# A minibinder against a MarR-type helix-turn-helix protein

One glutamate on the target had unusually mixed company: the starting binder surrounded it with a lysine, aromatic rings and even an aspartate of like charge. That target was an HTH MarR-type domain-containing protein from Bacillota, possibly a single domain of it, and the binder was a 71-residue miniprotein.

The target sequence: MEPKSSSELFVKNLLCVLPNWHTSLVRPFKEKLSSEMSLETYYCLETLKACGTATMTELAHQLKVPKQQVTKLVDKLAEHQFIERIGKEDDRRAVLIRLTPRAVTYLDEYYLKNTAFIRALEEQLTESELEELNEAVMTLGRILPKLN

The starting binder: GPESSSKARWVADAIANSKSFKGDLQFASMYLLDLVEEDKESAEYVLSELKKRRPDKYEFFSQLYKNMLAQ

Folding the sequences together gives this model.
């Protein structure tokens, strides 16, 4: 069926892109994970990288997972020294979560040097095509935050 | 079975209860796709719950499931 509006076309494109994104980005990451890492763990690390620090409640909201599940993710990440809990300056009962240097290094190595996705980009695309992809990602980053 | 999979349950609840387009697209879609790879029956449980609880979302997520299987 032909899309009848720009909104319908966008949804159709997402239905095609999301599976490809999963197989091209997520699956190579999971292949490099130990048995102790999951997709939710990956998203938790990326969320903390983007926002710096967060409470458990903020993580649950951002990740769209139950708070009880976030507690399990955070406990597992702390156990493997990927995150640390810190006290909030003006409220010692408030607990903030942030990435450790170990987690930052792990994510950087995944993205920049050691993923099949990065190697595939370098081997299969021209510099002009990579520029086009970078512009598309920047456009998504600017527009998507307008959605709730 | 799907009842022993806590992930299938919370994914179904996350989608069914969500009022967020961004949450549905960015996280819930990817959680469903991860289930398809790990345990197809768990992904089908999520779809069956959506058909009952959020038929308005069922078409999108069922097509996402089909597209994942087709690649």
């Amino acid at each position: 069926m032909e899309p009848k509006s720009s909104s319908e076309l966008f949804v159709k494109n997402l239905l095609c892109v999301l599976p490809n994104w999963h197989t091209s980005l997520v699956r190579p990451f999971k292949e490099k994970l130990s048995s102790e890492m999951s997709l939710e763990t990956y998203y938790c690390l990326e969320t903390l990288k983007a926002c710096g620090t967060a409470t458990m409640t903020e993580l649950a909201h951002q990740l769209k997972v139950p708070k009880q599940q976030v507690t399990k993710l955070v406990d597992k990440l702390a156990e493997h020294q990927f995150i640390e809990r810190i006290g909030k300056e003006d409220d010692r009962r408030a607990v903030l979560i942030r990435l450790t240097p170990r987690a930052v290094t792990y994510l950087d190595e995944y993205y920049l040097k050691n993923t099949a996705f990065i190697r595939a980009l370098e081997e299969q695309l021209t510099e002009s095509e990579l520029e086009e992809l970078n512009e598309a990602v920047m456009t998504l980053g600017r527009i998507l935050p307008k959605l709730n | 079975g799907p009842e022993s999979s806590s992930k299938a349950r919370w994914v179904a609840d996350a989608i069914a209860n969500s009022k967020s387009f961004k949450g549905d697209l960015q996280f819930a879609s990817m959680y469903l796709l991860d289930l398809v790879e790990e345990d197809k029956e768990s992904a089908e449980y999520v779809l069956s719950e959506l058909k009952k609880r959020r038929p308005d979302k069922y078409e999108f997520f069922s097509q996402l499931y089909k597209n994942m299987l087709a690649q």

Every structure and outcome here was predicted by a model, and none was measured. Each candidate carried one substitution in the binder and was compared with the baseline, the best design up to that point.

## Around the target's Glu40 and Arg27

The Lys7Ser candidate was built from the starting design, and it was predicted to be much the weaker binder. Lys7, in the binder's first helix, had formed a salt bridge with that glutamate, the target's Glu40. Serine, short and uncharged, found no steady partner, and the binder's Trp10 and Phe27 also lost some packing. The bridge may have helped seat this whole side of the interface.

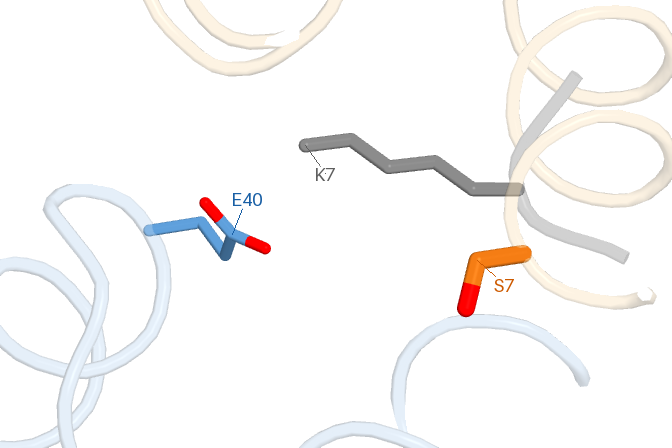
Lys7Ser beside target Glu40, with the old side chain in gray, the new one in orange and the target in blue. The close-ups each come from a single predicted structure, whose polar contacts are dashed; some don't hold up in repeat predictions, and the text doesn't count them.

For Asp34Asn, in the second helix, the computed effect on binding was about neutral, and the baseline stayed. Aspartate had bridged to the target's Lys30 and rested against its Leu39, close to the like charge of its Glu40. Asparagine hydrogen-bonded to the same lysine and leaned on target His22, while binder Trp10 and Phe27 shed some packing. Relief from repulsion perhaps offset those losses.

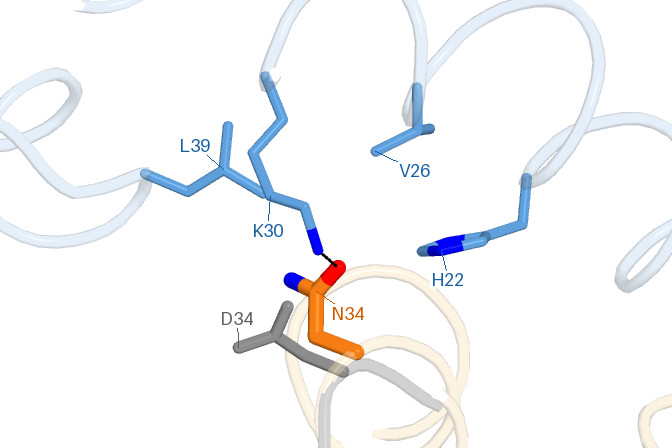
Asp34Asn among target His22, Val26, Lys30 and Leu39.

With Trp10Arg, modelled binding appeared greatly diminished. The broad tryptophan ring in the first helix had lain across the target's Glu40, Val65, Pro66 and Gln69. Arginine might have paired with the glutamate, but it made no lasting contact, and binder Tyr31 came away from target Val65. A flexible, charged chain seemed a poor replacement for a flat packing surface.

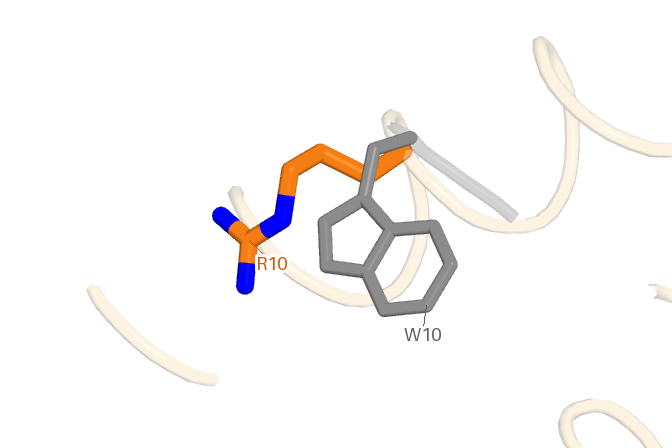
Trp10Arg, with the old binder laid onto the new pose and no target residue near enough to draw.

On the prediction for Glu37Arg, binding would be far weaker. Glu37, in the second helix, had touched the target's His22 and formed a salt bridge with its Arg27. After the charge reversal, the binder could not be placed with confidence. Repulsion from target Arg27 and nearby Lys30 was a plausible cause.

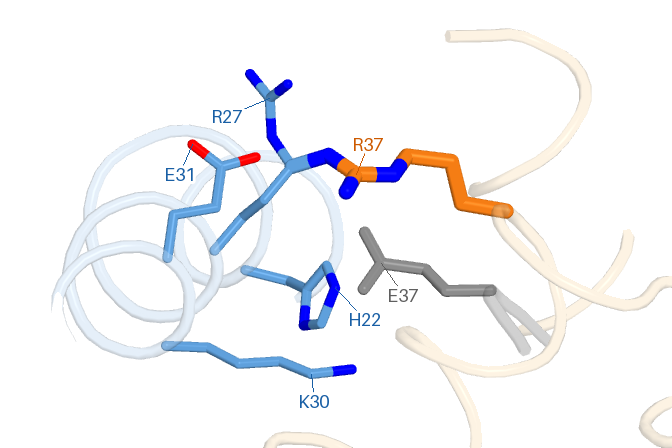
Glu37Arg with target His22, Arg27, Lys30 and Glu31.

## The second helix, facing the target's Lys64 and Lys30

After Phe27Tyr, predicted binding improved, and this candidate became the baseline. Both rings packed against the same target residues: Tyr43, Gln62, Leu63 and Lys64. Tyrosine added a hydroxyl, but no new hydrogen bond appeared, so the contacts left the gain unexplained.

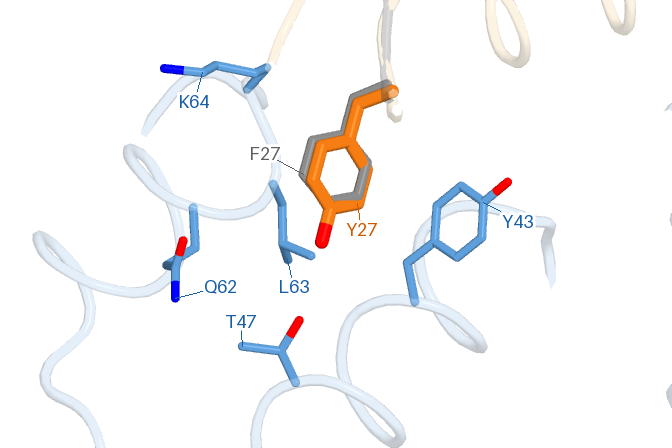
Phe27Tyr against target Tyr43, Thr47, Gln62, Leu63 and Lys64.

Asp34Val was built on the Tyr27 baseline and was computed to be by far the weaker binder. Aspartate had paired with target Lys30 and touched target Leu39; with valine, no reliable arrangement of the complex emerged. Since asparagine had been tolerated, the loss of charge alone was an unlikely explanation. Valine could offer the lysine no hydrogen bond, and its branching near the backbone may also have suited the helix poorly.

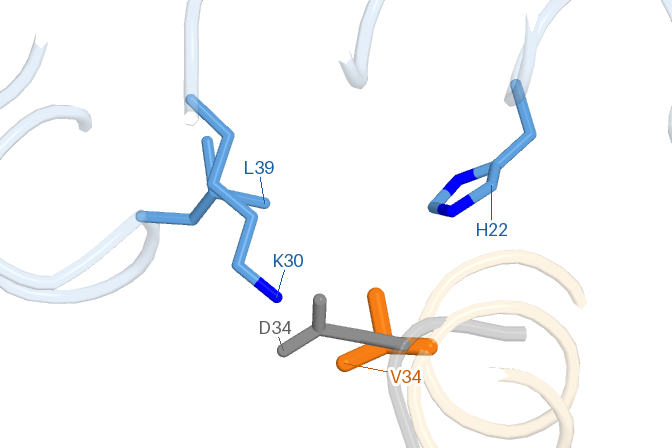
Asp34Val near target His22, Lys30 and Leu39.

## The first helix, over the target's Val65 and Pro66

The predicted effect of Trp10Phe on binding was strongly unfavorable. Of the target patch that tryptophan had covered, the smaller ring kept only Gln69. Binder Lys7 lost its bridge to target Glu40, and binder Met30 and Tyr31 parted from target Trp21 and Val65, respectively. Being aromatic was apparently not enough.

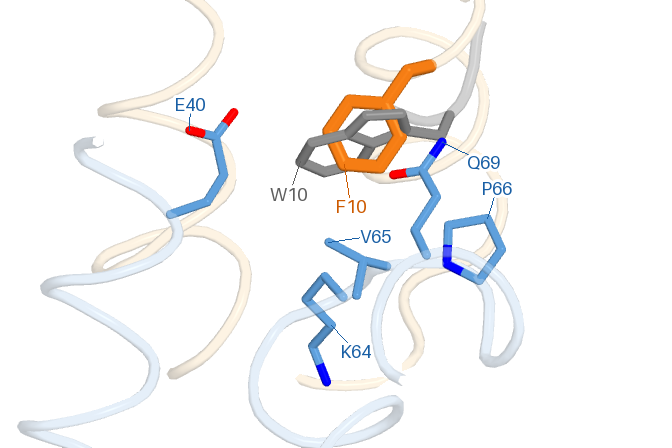
Trp10Phe over target Glu40, Lys64, Val65, Pro66 and Gln69.

In the presence of Trp10Met, computed binding appeared sharply diminished. Methionine only grazed target Gln69, binder Lys7 again lost its salt bridge, and binder Tyr27 drew away from target Tyr43 and Leu63. Taken with arginine and phenylalanine, this suggested that the patch needed the full breadth of tryptophan's fused rings, which stayed in the baseline.

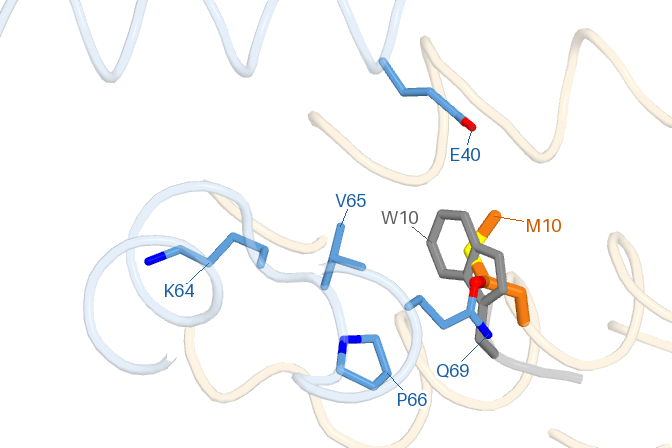
Trp10Met with target Glu40, Lys64, Val65, Pro66 and Gln69.

## The two ends of the second helix

According to the model, Tyr27Val would make binding stronger, and it was carried forward as the new baseline. Valine kept the contact with target Lys64 and gave up those with Tyr43, Gln62 and Leu63. Its binder neighbor Gln26 now also touched that lysine and hydrogen-bonded to the backbone of target Gln62. Farther off, binder Lys22 traded a backbone hydrogen bond with target Asn148 for one to target Leu147, while binder Trp10 and Phe21 lost some packing. The binder may have settled differently around the smaller side chain, though the contacts did not single out a cause.

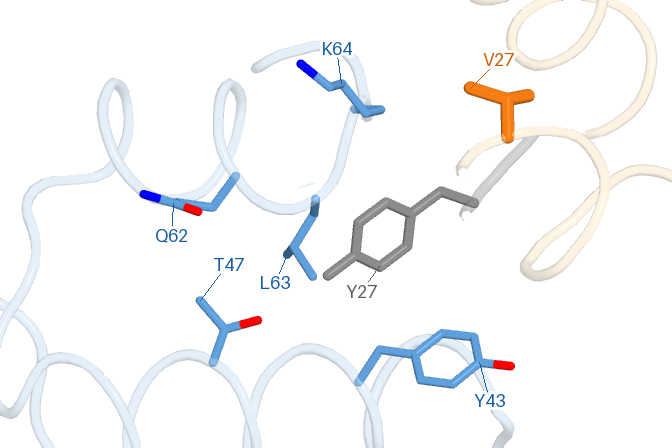
Tyr27Val beside target Tyr43, Thr47, Gln62, Leu63 and Lys64.

Binding after Glu37Tyr was predicted to be reduced. In the Val27 baseline, the glutamate hydrogen-bonded to target His22 and bridged to target Arg27. Tyrosine still lay against the arginine but made neither polar interaction. Binder Asn67 gained contact with target Pro19, and binder Met68 left target Thr23. Packing alone seemed unable to replace the charge pair.

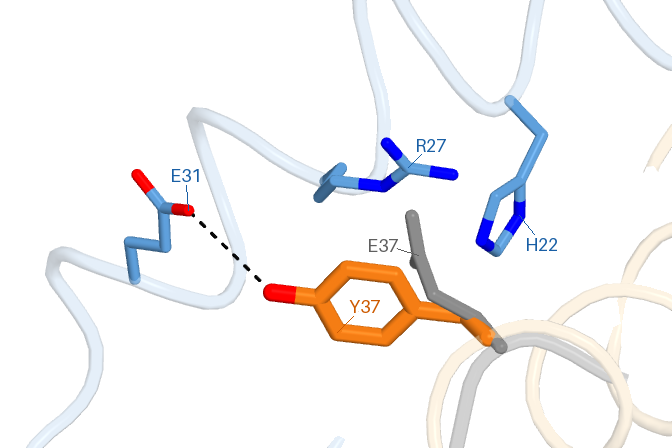
Glu37Tyr near target His22, Arg27 and Glu31.

Glu37Arg was built again, now on the Val27 baseline, and was modelled as a far weaker binder. With the glutamate's links to target His22 and Arg27 removed, the complex once more had no trustworthy placement. The order at this position fitted simple electrostatics: negative did best, neutral worse and positive much worse.

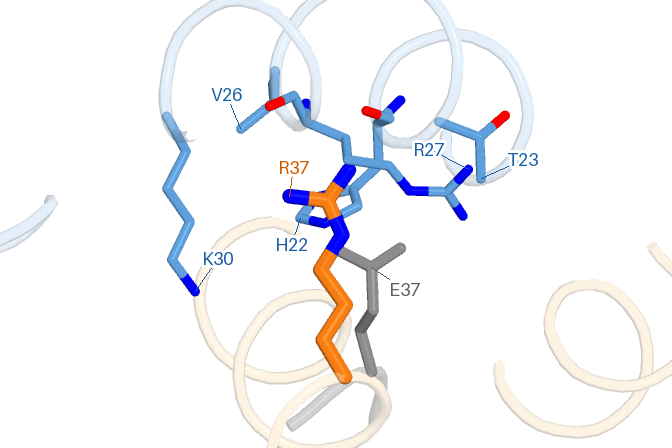
Glu37Arg laid onto the earlier design's pose, with target His22, Thr23, Val26, Arg27 and Lys30.

## The target's Pro19 helix and Lys64 loop

For Leu64Ile, in the binder's fourth helix, the expected effect on binding was unfavorable. Leucine had reached the target's Leu15, Leu18 and Pro19, whereas isoleucine reached only Leu15. Binder Lys22 also lost its hydrogen bond to target Leu147. The two side chains were equal in size and both hydrophobic, which pointed to shape as the difference.

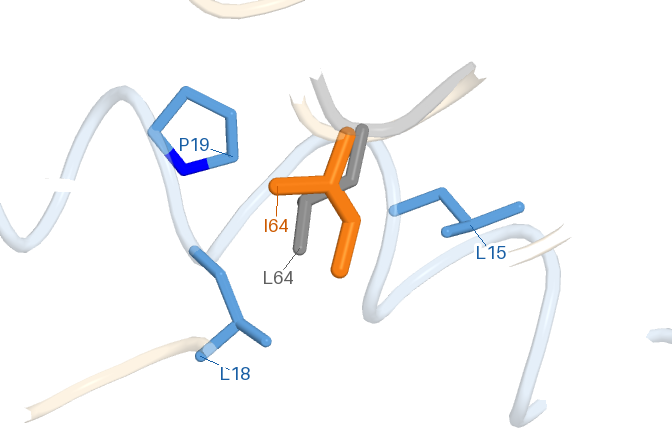
Leu64Ile against target Leu15, Leu18 and Pro19.

With Gln26Ala, in the second helix, predicted binding appeared essentially unaffected, so glutamine was retained. Alanine gave up the hydrogen bond to the backbone of target Gln62 but still touched target Lys64. Meanwhile, binder Lys7 and Trp10 gained packing against target Glu40, and binder Lys22 recovered its backbone bond with target Asn148. The glutamine's hydrogen bond therefore looked dispensable, or at least replaceable.

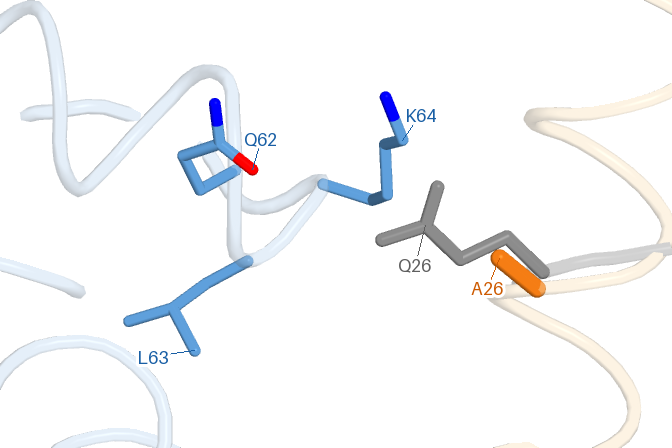
Gln26Ala beside target Gln62, Leu63 and Lys64.

On the prediction for Leu33Phe, binding would be weaker. This second-helix leucine had nestled against target Leu18 and His22. Phenylalanine kept both and added target Pro19, but binder Asp34 lost its contact with the histidine. The larger ring touched more of the target, yet may have crowded a space that leucine already filled.

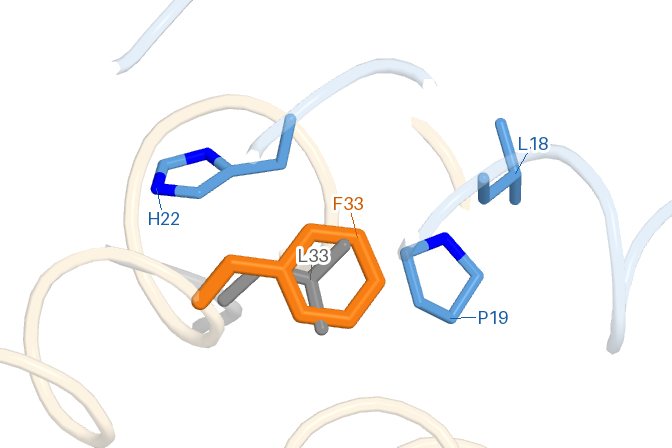
Leu33Phe among target Leu18, Pro19 and His22.

After Val27Lys, computed binding was greatly reduced. Valine had rested on target Lys64, and the new lysine held no stable contact at all. Binder Gln26 lost its bond to target Gln62, and binder Lys22 let go of target Leu147, although binder Phe21 regained that leucine. Repulsion between the new lysine and target Lys64 was a likely reason, since uncharged side chains of quite different sizes had all been accommodated here.

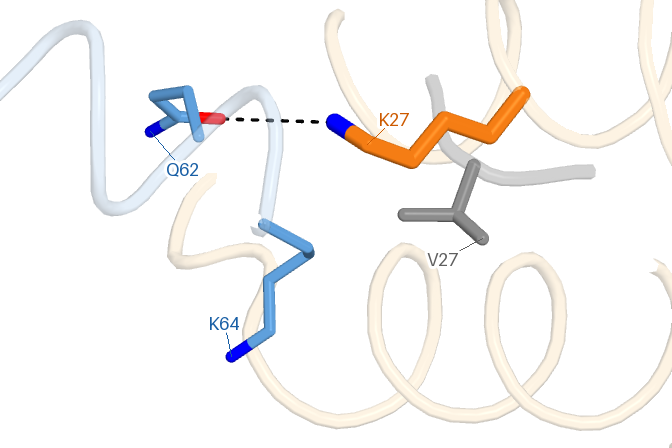
Val27Lys near target Gln62 and Lys64.

The Asn67Val candidate was predicted to be neither clearly stronger nor weaker than the baseline, and it was not kept. Asparagine, in the fourth helix, had hydrogen-bonded to the backbone of target Leu15. Valine sat against target Pro19 instead, while binder Asp34 slipped off target His22. A polar contact seemed to have been traded for a nonpolar one of similar worth.

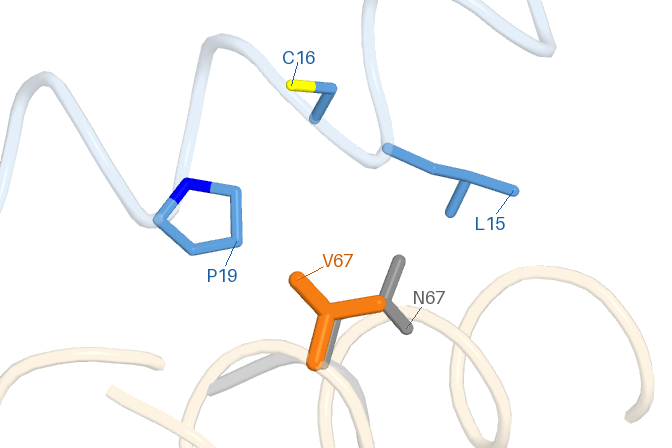
Asn67Val with target Leu15, Cys16 and Pro19.

## The whole interface

The best design overall was the Val27 baseline. Reached by way of tyrosine, it differed from the start only by Phe27Val. It was predicted to bind better than the starting design, and its interface was modelled with confidence.

The final sequence: GPESSSKARWVADAIANSKSFKGDLQVASMYLLDLVEEDKESAEYVLSELKKRRPDKYEFFSQLYKNMLAQ

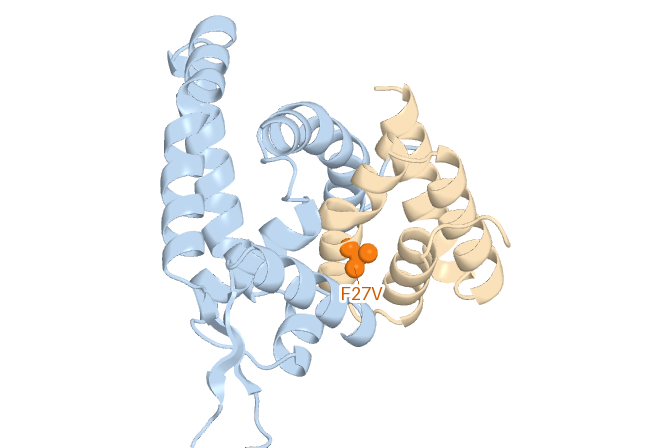
The final complex, with the target in pale blue, the binder in pale orange and the side chain changed by Phe27Val as orange spheres.

So what did this target want? In the binder's first helix, the predictions favored a positive Lys7 opposite target Glu40, and a full tryptophan at position 10 over target Val65, Pro66 and Gln69. In the second helix, they favored a negative Glu37 facing target Arg27, and a hydrogen-bond acceptor at position 34, aspartate or asparagine, facing target Lys30.

Against the target's hydrophobic stretch from Leu15 to Pro19, leucine was preferred at binder positions 33 and 64. Binder position 27 called for an uncharged side chain, with valine the best of those tried, while positions 26 and 67 each tolerated a small nonpolar replacement.

The predictions argued against positive charge at binder positions 27 and 37, valine at 34, and added bulk or altered branching at those leucines. They also counted heavily against serine in place of Lys7, and against every replacement tried for Trp10.